Interviewer: The target is the minor tail protein of Bernalvirus, possibly just one domain of it: MSLKTFKQDPTARLDYPVDWSAYLEPGDSIATATARTDTPGDGFTVEDPVALLEDTTIVWIATNNAALGTYTVSVHIVTVAGREDERSIKIQVTEQ

The starting binder is a nanobody, numbered sequentially along its chain: EVQLVESGGGLVQAGGSLRLSCVASGINFRLSQLAWYRQPPGNERDWVATIGMFSTDYADSVKGRFTVSRDNAKNTLYLQMNSLEPEDTATYYCWDFDSEIWGQGTLVTVSS

A model of the two together, with the target as the first chain:
Amino acid sequence: MSLKTFKQDPTARLDYPVDWSAYLEPGDSIATATARTDTPGDGFTVEDPVALLEDTTIVWIATNNAALGTYTVSVHIVTVAGREDERSIKIQVTEQ
Amino acid sequence: EVQLVESGGGLVQAGGSLRLSCVASGINFRLSQLAWYRQPPGNERDWVATIGMFSTDYADSVKGRFTVSRDNAKNTLYLQMNSLEPEDTATYYCWDFDSEIWGQGTLVTVSS
């Protein structure tokens, strides 16, 4: 499941929610969440810390005039029960 | 089941205003990122605006004229369109980031 591509203006800062409720077993919850980009680029920033609301992780991404193109951001969770999962999104930095 | 239903489209003269609505069900609306797109007749869908929980972003062609907003109590996304021009004529769609579901669209026609 790989093709969530989202456009973001080169100067924008947007919050990206990722809903994990379908992954979590009853009684389990997210213990930690981290995020990173797999596509390095000056200015393209995946902000720390990843916020947690209910079963949703919220990742702030600031583009800071990064080069136009597509950046992959991966969000990794560890649950209280010790399960791990990772989901990726693609951010297309484009002037629109 | 995720469902998005747009409304509020119609015929309006250039310089006029319209407000579009998109009612969402089957998603956790309060914790969502949503967007408006538009498809001019015979053309591809173009991005218009995005609204997250705490942020907004707009295409250059609509900045200053369009405002995206949300009412979490009504599970409703809005697009306020002012100073409409004939090139704003399109079918307008709402879109949910997490589910990747599209609405069915609402037609806006701007006459000169």

Where do they meet?

Designer: Mostly along the target's strands. The binder's CDR2 hydrogen-bonds to target Asp15 and lies against Leu14, Ile58 and Trp60. CDR3 covers a largely hydrophobic patch of target Phe6, Tyr16, Pro17 and Ile89, while CDR1 reaches target Leu53 and Glu54. These structures and all the binding changes are computed, with nothing measured in a lab.

Interviewer: Each change is made to the binder, on the best design so far, the parent. Gln33 hydrogen-bonds to the backbone of target Asp15 and rests on Tyr16 and Pro17. Gln33Glu: good idea or bad?

Designer: Bad idea; predicted binding drops sharply, and no reliable pose emerges. Glutamate probably suffers from losing the amide's hydrogen-bond donor and bringing negative charge close to target Asp15.

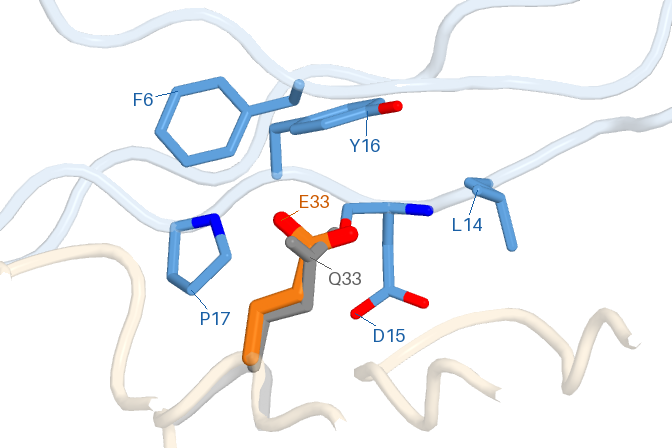
Gln33Glu laid onto the parent's pose near target Asp15, Tyr16 and Pro17, with the old side chain gray, the new one orange and target residues blue. These views use one predicted model apiece and draw its polar contacts as dashes; the discussion ignores those that don't recur across predictions.

Interviewer: Met53 and Phe54 bond through their backbones to target Asp15 and touch Ile58 and Trp60, respectively. Phe97 covers the hydrophobic patch. Does Met53His/Phe54Leu/Phe97Val bind more tightly than the parent?

Designer: No, much less tightly by prediction, with no dependable placement. Valine may leave the patch underfilled, but the three changes can't be separated here.

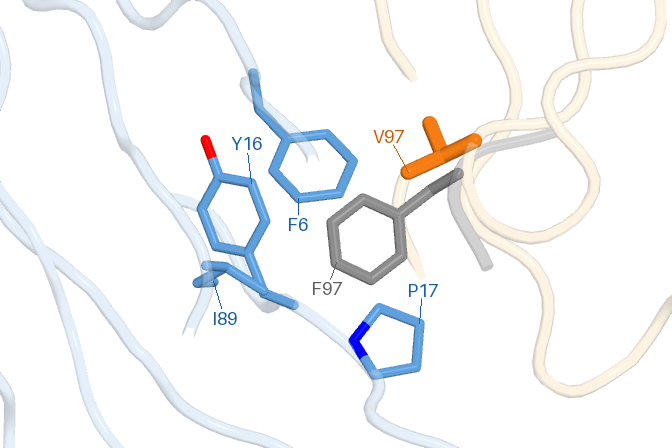
Phe97Val beside target Phe6, Tyr16, Pro17 and Ile89.

Interviewer: Gly52 grazes target Asp15, and binder Thr56 grazes target Leu14. Ser55 hydrogen-bonds to Asp15's backbone and side chain and nestles against target Leu14 and Trp60. After Gly52Ser/Ser55Leu/Thr56Val, does the binder attach better?

Designer: No, it is predicted to attach far less well, and its position is uncertain. I suspect the loss of Ser55's hydroxyl, which leucine cannot replace.

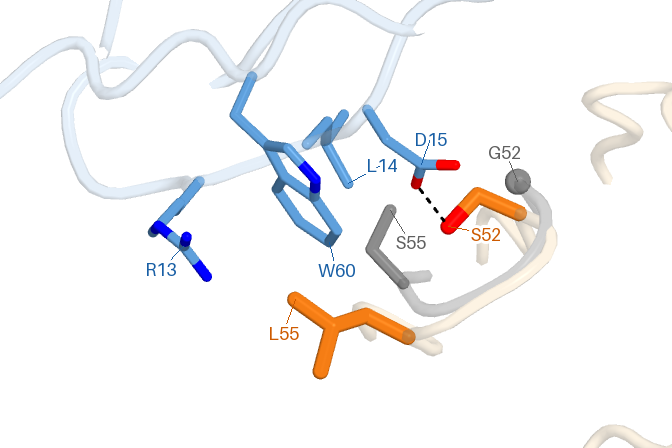
Ser55Leu and Gly52Ser near target Leu14, Asp15 and Trp60.

Interviewer: What is the expected effect of Ser55Asn alone, at that same contact with target Asp15?

Designer: It is expected to diminish binding greatly, again without a trustworthy pose. Asparagine can hydrogen-bond too, so polarity seems insufficient. The spot probably needs serine's small size and short reach.

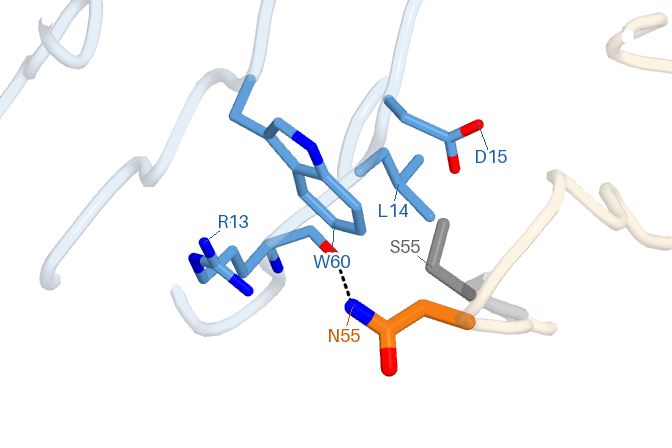
Ser55Asn among target Arg13, Leu14, Asp15 and Trp60.

Interviewer: Gly52 has only that glancing contact with target Asp15. Is Gly52Ser by itself a weaker or stronger partner?

Designer: Much stronger, the prediction says, and it becomes the parent. Ser52 hydrogen-bonds to both the backbone and side chain of Asp15, apparently putting a hydroxyl where there was room for one. The binder shifts: Leu31 moves to target Asp19, Gln33 meets Phe6 and Met53 meets Pro17, while CDR1 lets go of target Glu54. The earlier triple's loss therefore likely came from its other changes.

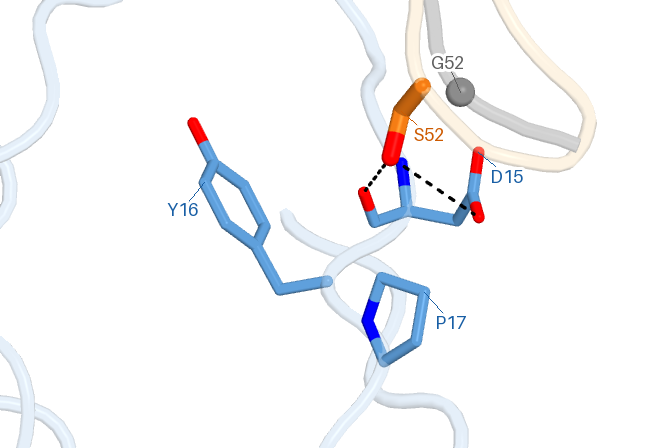
Gly52Ser beside target Asp15, Tyr16 and Pro17.

Interviewer: Leu31 now rests on target Asp19, Phe54 on target Asp15, Ile58 and Trp60, and binder Thr56 still brushes Leu14. Does Leu31Arg/Phe54Lys/Thr56Val weaken or strengthen the association?

Designer: It weakens it severely in the model, leaving no credible pose. Although acidic target residues are nearby, trading hydrophobic side chains for positive ones may cost too much packing. No single change can be blamed.

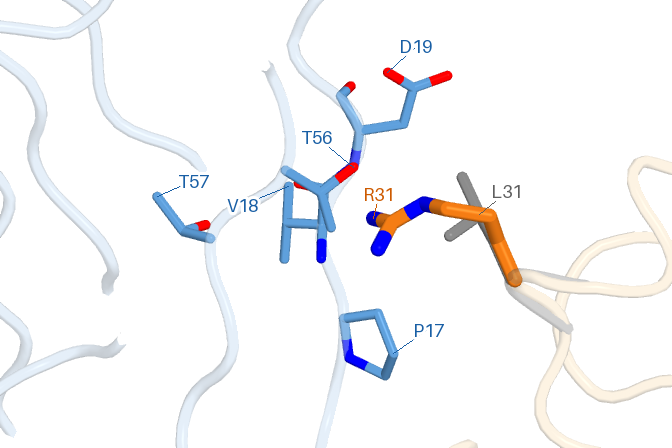
Leu31Arg laid onto the parent's pose near target Pro17, Val18, Asp19 and Thr56.

Interviewer: In this parent, Phe97 leans only on target Phe6. Is Phe97Trp a good idea?

Designer: A bad one here; predicted affinity falls. Trp97 touches target Lys4, Phe6 and Val18, and its backbone bonds to Lys4. The binder also shifts, returning CDR1 to target Leu53 and Glu54 and taking Leu31 off Asp19. Those contacts don't explain the drop.

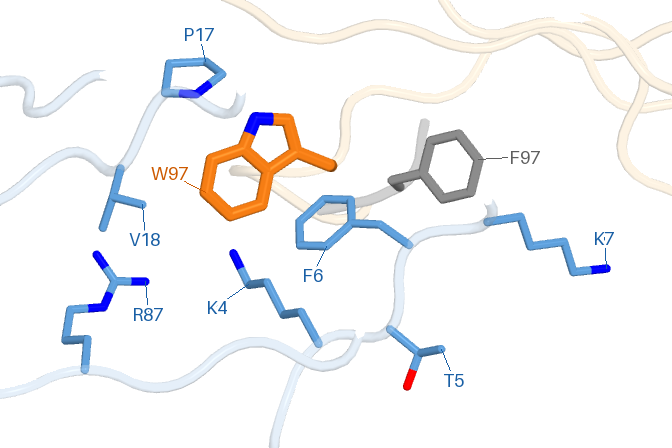
Phe97Trp near target Lys4, Phe6, Pro17 and Val18.

Interviewer: Phe54 lies across target Asp15, Ile58 and Trp60. Does Phe54Val bind more tightly?

Designer: No, far less tightly as modelled, with no settled pose. Valine is probably too short to cover that surface.

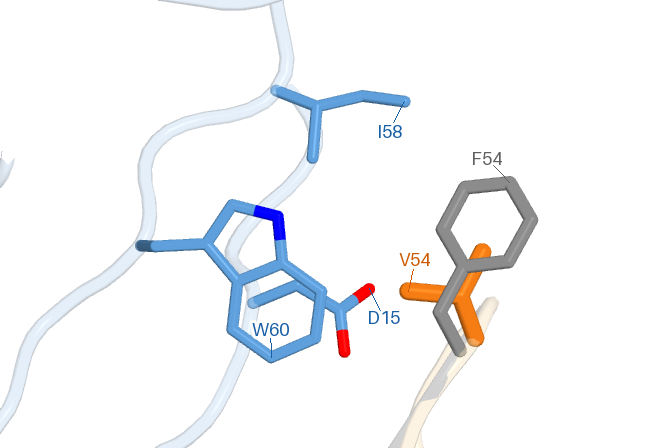
Phe54Val beside target Asp15, Ile58 and Trp60.

Interviewer: And with Phe54Leu against the same residues, does it attach better?

Designer: No, about as before by prediction, so Phe54 stays. Leucine keeps the backbone bond and the same packing partners, and Met53 picks up target Ile58. Hydrophobic reach seems to matter more than an aromatic ring.

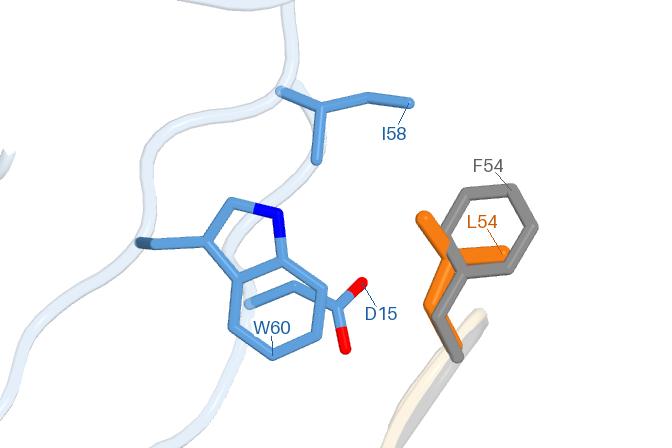
Phe54Leu beside target Asp15, Ile58 and Trp60.

Interviewer: Ser52 bonds to target Asp15's backbone and side chain. What should we expect from Ser52Thr?

Designer: It is expected to diminish binding. Thr52 keeps only the side-chain bond, and Ser55 loses its hold on Asp15's backbone and on target Trp60. Gln33 gains a bond to that backbone, but threonine's extra methyl probably crowds the serine network.

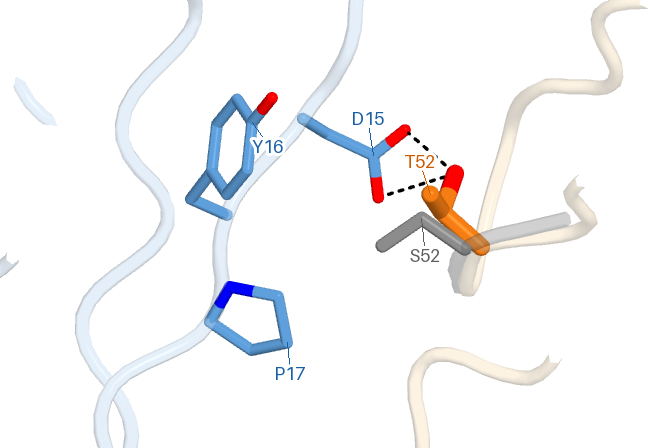
Ser52Thr beside target Asp15, Tyr16 and Pro17.

Interviewer: Arg30 skims target Leu53, Leu31 sits on target Asp19, and Phe54 covers target Asp15, Ile58 and Trp60. Is Arg30Lys/Leu31Gln/Phe54Tyr a weaker or stronger partner?

Designer: Much weaker, the model suggests. Lys30 finds no lasting contact, while Gln31 touches target Leu53 and hydrogen-bonds to target Thr56. Tyr54 keeps phenylalanine's contacts, so I suspect the CDR1 changes, though neither is isolated.

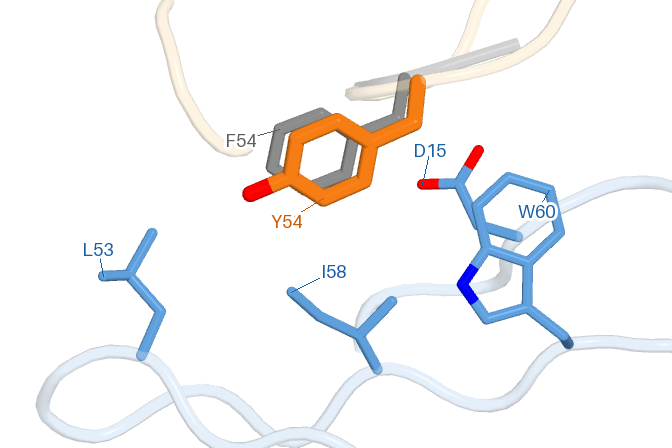
Phe54Tyr near target Asp15, Leu53, Ile58 and Trp60.

Interviewer: Does Phe54Trp, on that same surface, weaken or strengthen the association?

Designer: It weakens the predicted association. Trp54 keeps the old contacts and adds target Leu53, but the binder moves. Arg30 regains target Glu54 and Gln33 swaps Phe6 for Asp15 and Pro17, while Leu31 leaves Asp19 and Met53 leaves Pro17. The larger ring may suit this parent's pose poorly.

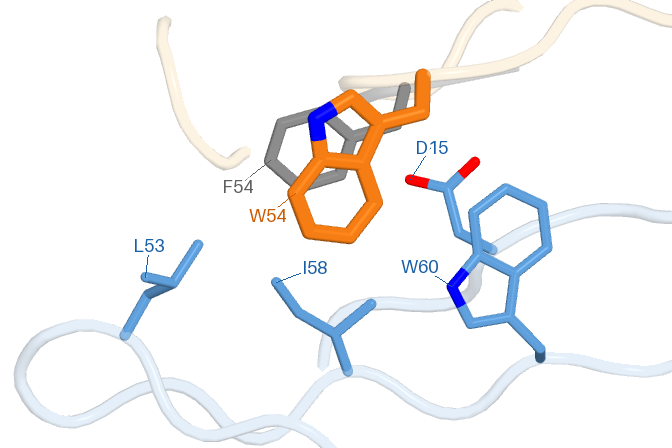
Phe54Trp near target Asp15, Leu53, Ile58 and Trp60.

Interviewer: Asp98 bonds through its backbone to target Lys4. Asp98Asn: good idea or bad?

Designer: Good idea; predicted affinity rises, and this becomes the parent. Asn98 hydrogen-bonds to the backbone of target Pro17 and Asp19 and lies against Val18 and Asp19. The amide supplies a donor that aspartate lacks and probably relieves repulsion from Asp19. The pose shifts, restoring CDR1's contacts with target Leu53 and Glu54, though some packing goes, including Phe54's on Ile58.

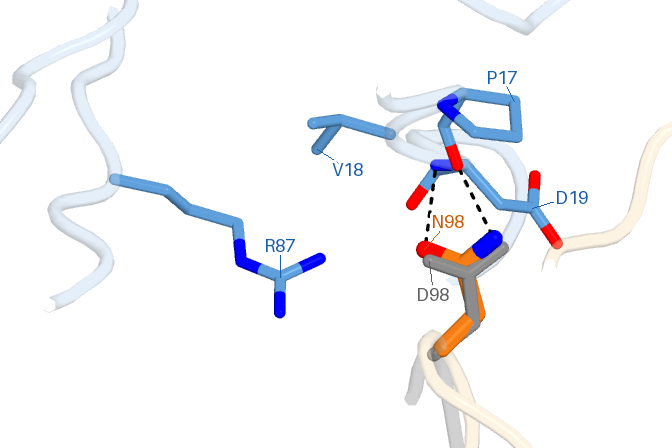
Asp98Asn near target Pro17, Val18 and Asp19, with the old binder laid onto the new pose.

Interviewer: Now Gln33 bonds to target Asp15's backbone and touches Tyr16 and Pro17. Phe54 rests on target Asp15 and Trp60, and Phe97 spans the hydrophobic patch plus Val18. Does Gln33Met/Phe54Tyr/Phe97Trp bind more tightly?

Designer: Yes, more tightly by prediction, and all three carry forward. Met33 gives up the hydrogen bond but packs against target Phe6, Leu14, Tyr16 and Pro17. Tyr54 keeps the same contacts. Trp97 retains the patch and adds target Lys4, to which Asn98 also bonds. Fuller hydrophobic cover is a plausible reason, although the credit can't be divided. Trp97 was unfavorable alone in an earlier parent, so its surroundings seem to matter.

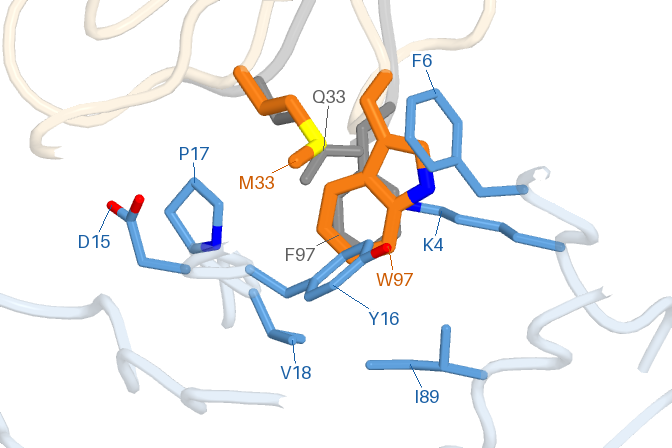
Phe97Trp and Gln33Met near target Lys4, Phe6, Tyr16, Pro17, Val18 and Ile89.

Interviewer: Tyr54 sits on target Asp15 and Trp60. After reverting it with Tyr54Phe, does the binder attach better?

Designer: No, about as before in the model, and the parent stands. Phenylalanine makes the same contacts. The hydroxyl appears dispensable, which points to Met33, Trp97 or both for the preceding gain.

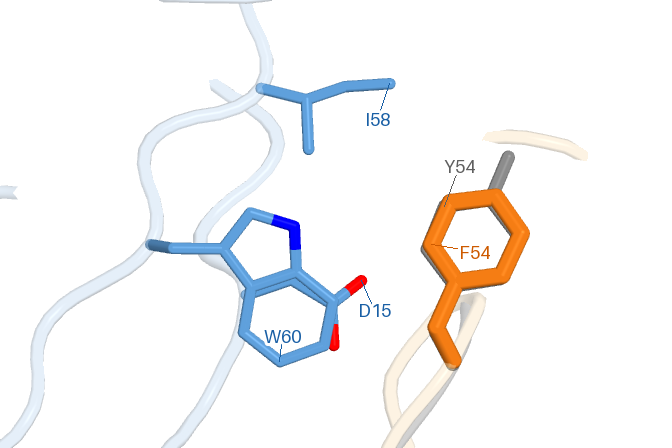
Tyr54Phe beside target Asp15, Ile58 and Trp60.

Interviewer: What is the expected effect of Tyr54Trp at that contact?

Designer: Essentially none is expected, so Tyr54 stays. Trp54 adds target Ile58, and Trp97 gains a bond to the backbone of target Pro17, without apparent benefit. This parent seems to accommodate the large ring better than the earlier one did.

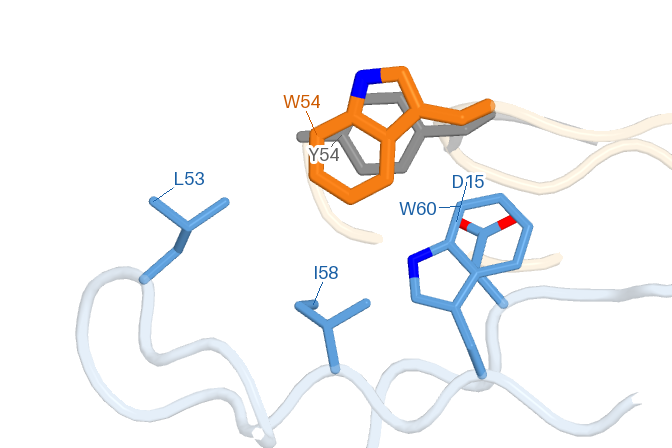
Tyr54Trp near target Asp15, Leu53, Ile58 and Trp60.

Interviewer: Alongside Tyr54 on target Asp15 and Trp60, binder Thr56 just brushes target Leu14, and Ala59 brushes target Gln96. Is Tyr54Ile/Thr56Phe/Ala59His a weaker or stronger partner?

Designer: Apparently neither, as computed, and the parent is kept. Ile54 holds the backbone bond and the Trp60 contact, Phe56 remains marginal, and His59 settles against Gln96. CDR3 loses some contact with target Lys4 while reaching Leu3. Binder positions 56 and 59 look peripheral, though the changes could offset each other.

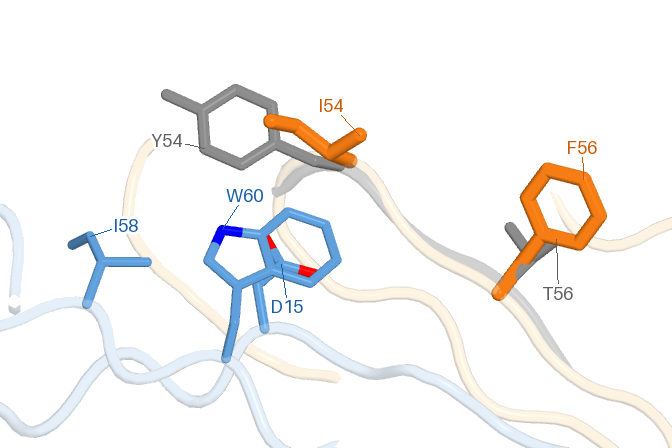
Tyr54Ile and Thr56Phe with target Asp15, Ile58 and Trp60.

Interviewer: Which design comes out best overall?

Designer: The one carrying Gln33Met/Gly52Ser/Phe54Tyr/Phe97Trp/Asp98Asn. It has a confidently modelled interface and is predicted to bind far better than the start: EVQLVESGGGLVQAGGSLRLSCVASGINFRLSMLAWYRQPPGNERDWVATISMYSTDYADSVKGRFTVSRDNAKNTLYLQMNSLEPEDTATYYCWDWNSEIWGQGTLVTVSS

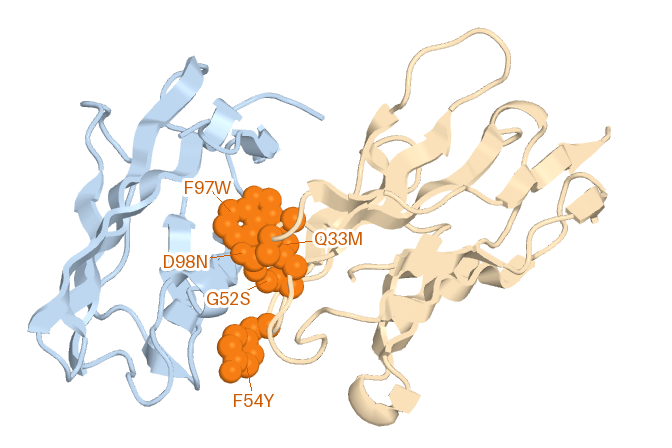
The whole final complex, with the target pale blue, the binder pale orange and the side chains that differ from the start as orange spheres.

Interviewer: So what does this target want from a binder?

Designer: The predictions favor a close hydrogen-bond network around target Asp15, built from serines at binder positions 52 and 55 and the backbone of 53 and 54. Position 54 needs a hydrophobic side chain long enough to cover target Trp60. Phenylalanine, tyrosine and leucine all serve, while tryptophan depends on the parent.

They also favor covering target Phe6, Tyr16 and Pro17, best achieved here with Met33 and Trp97 together, and a neutral amide at binder 98 facing the backbone of target Pro17 and Asp19. Asn28, Arg30 and Leu31 hold the edge at target Leu53 and Glu54 in the best design, and both variants that replaced Leu31 with a polar or charged residue, among other changes, fared badly.

The predictions argue against acidic side chains at binder 33 or 98, anything bulkier than serine at 52 or 55, and a side chain as short as valine at 54.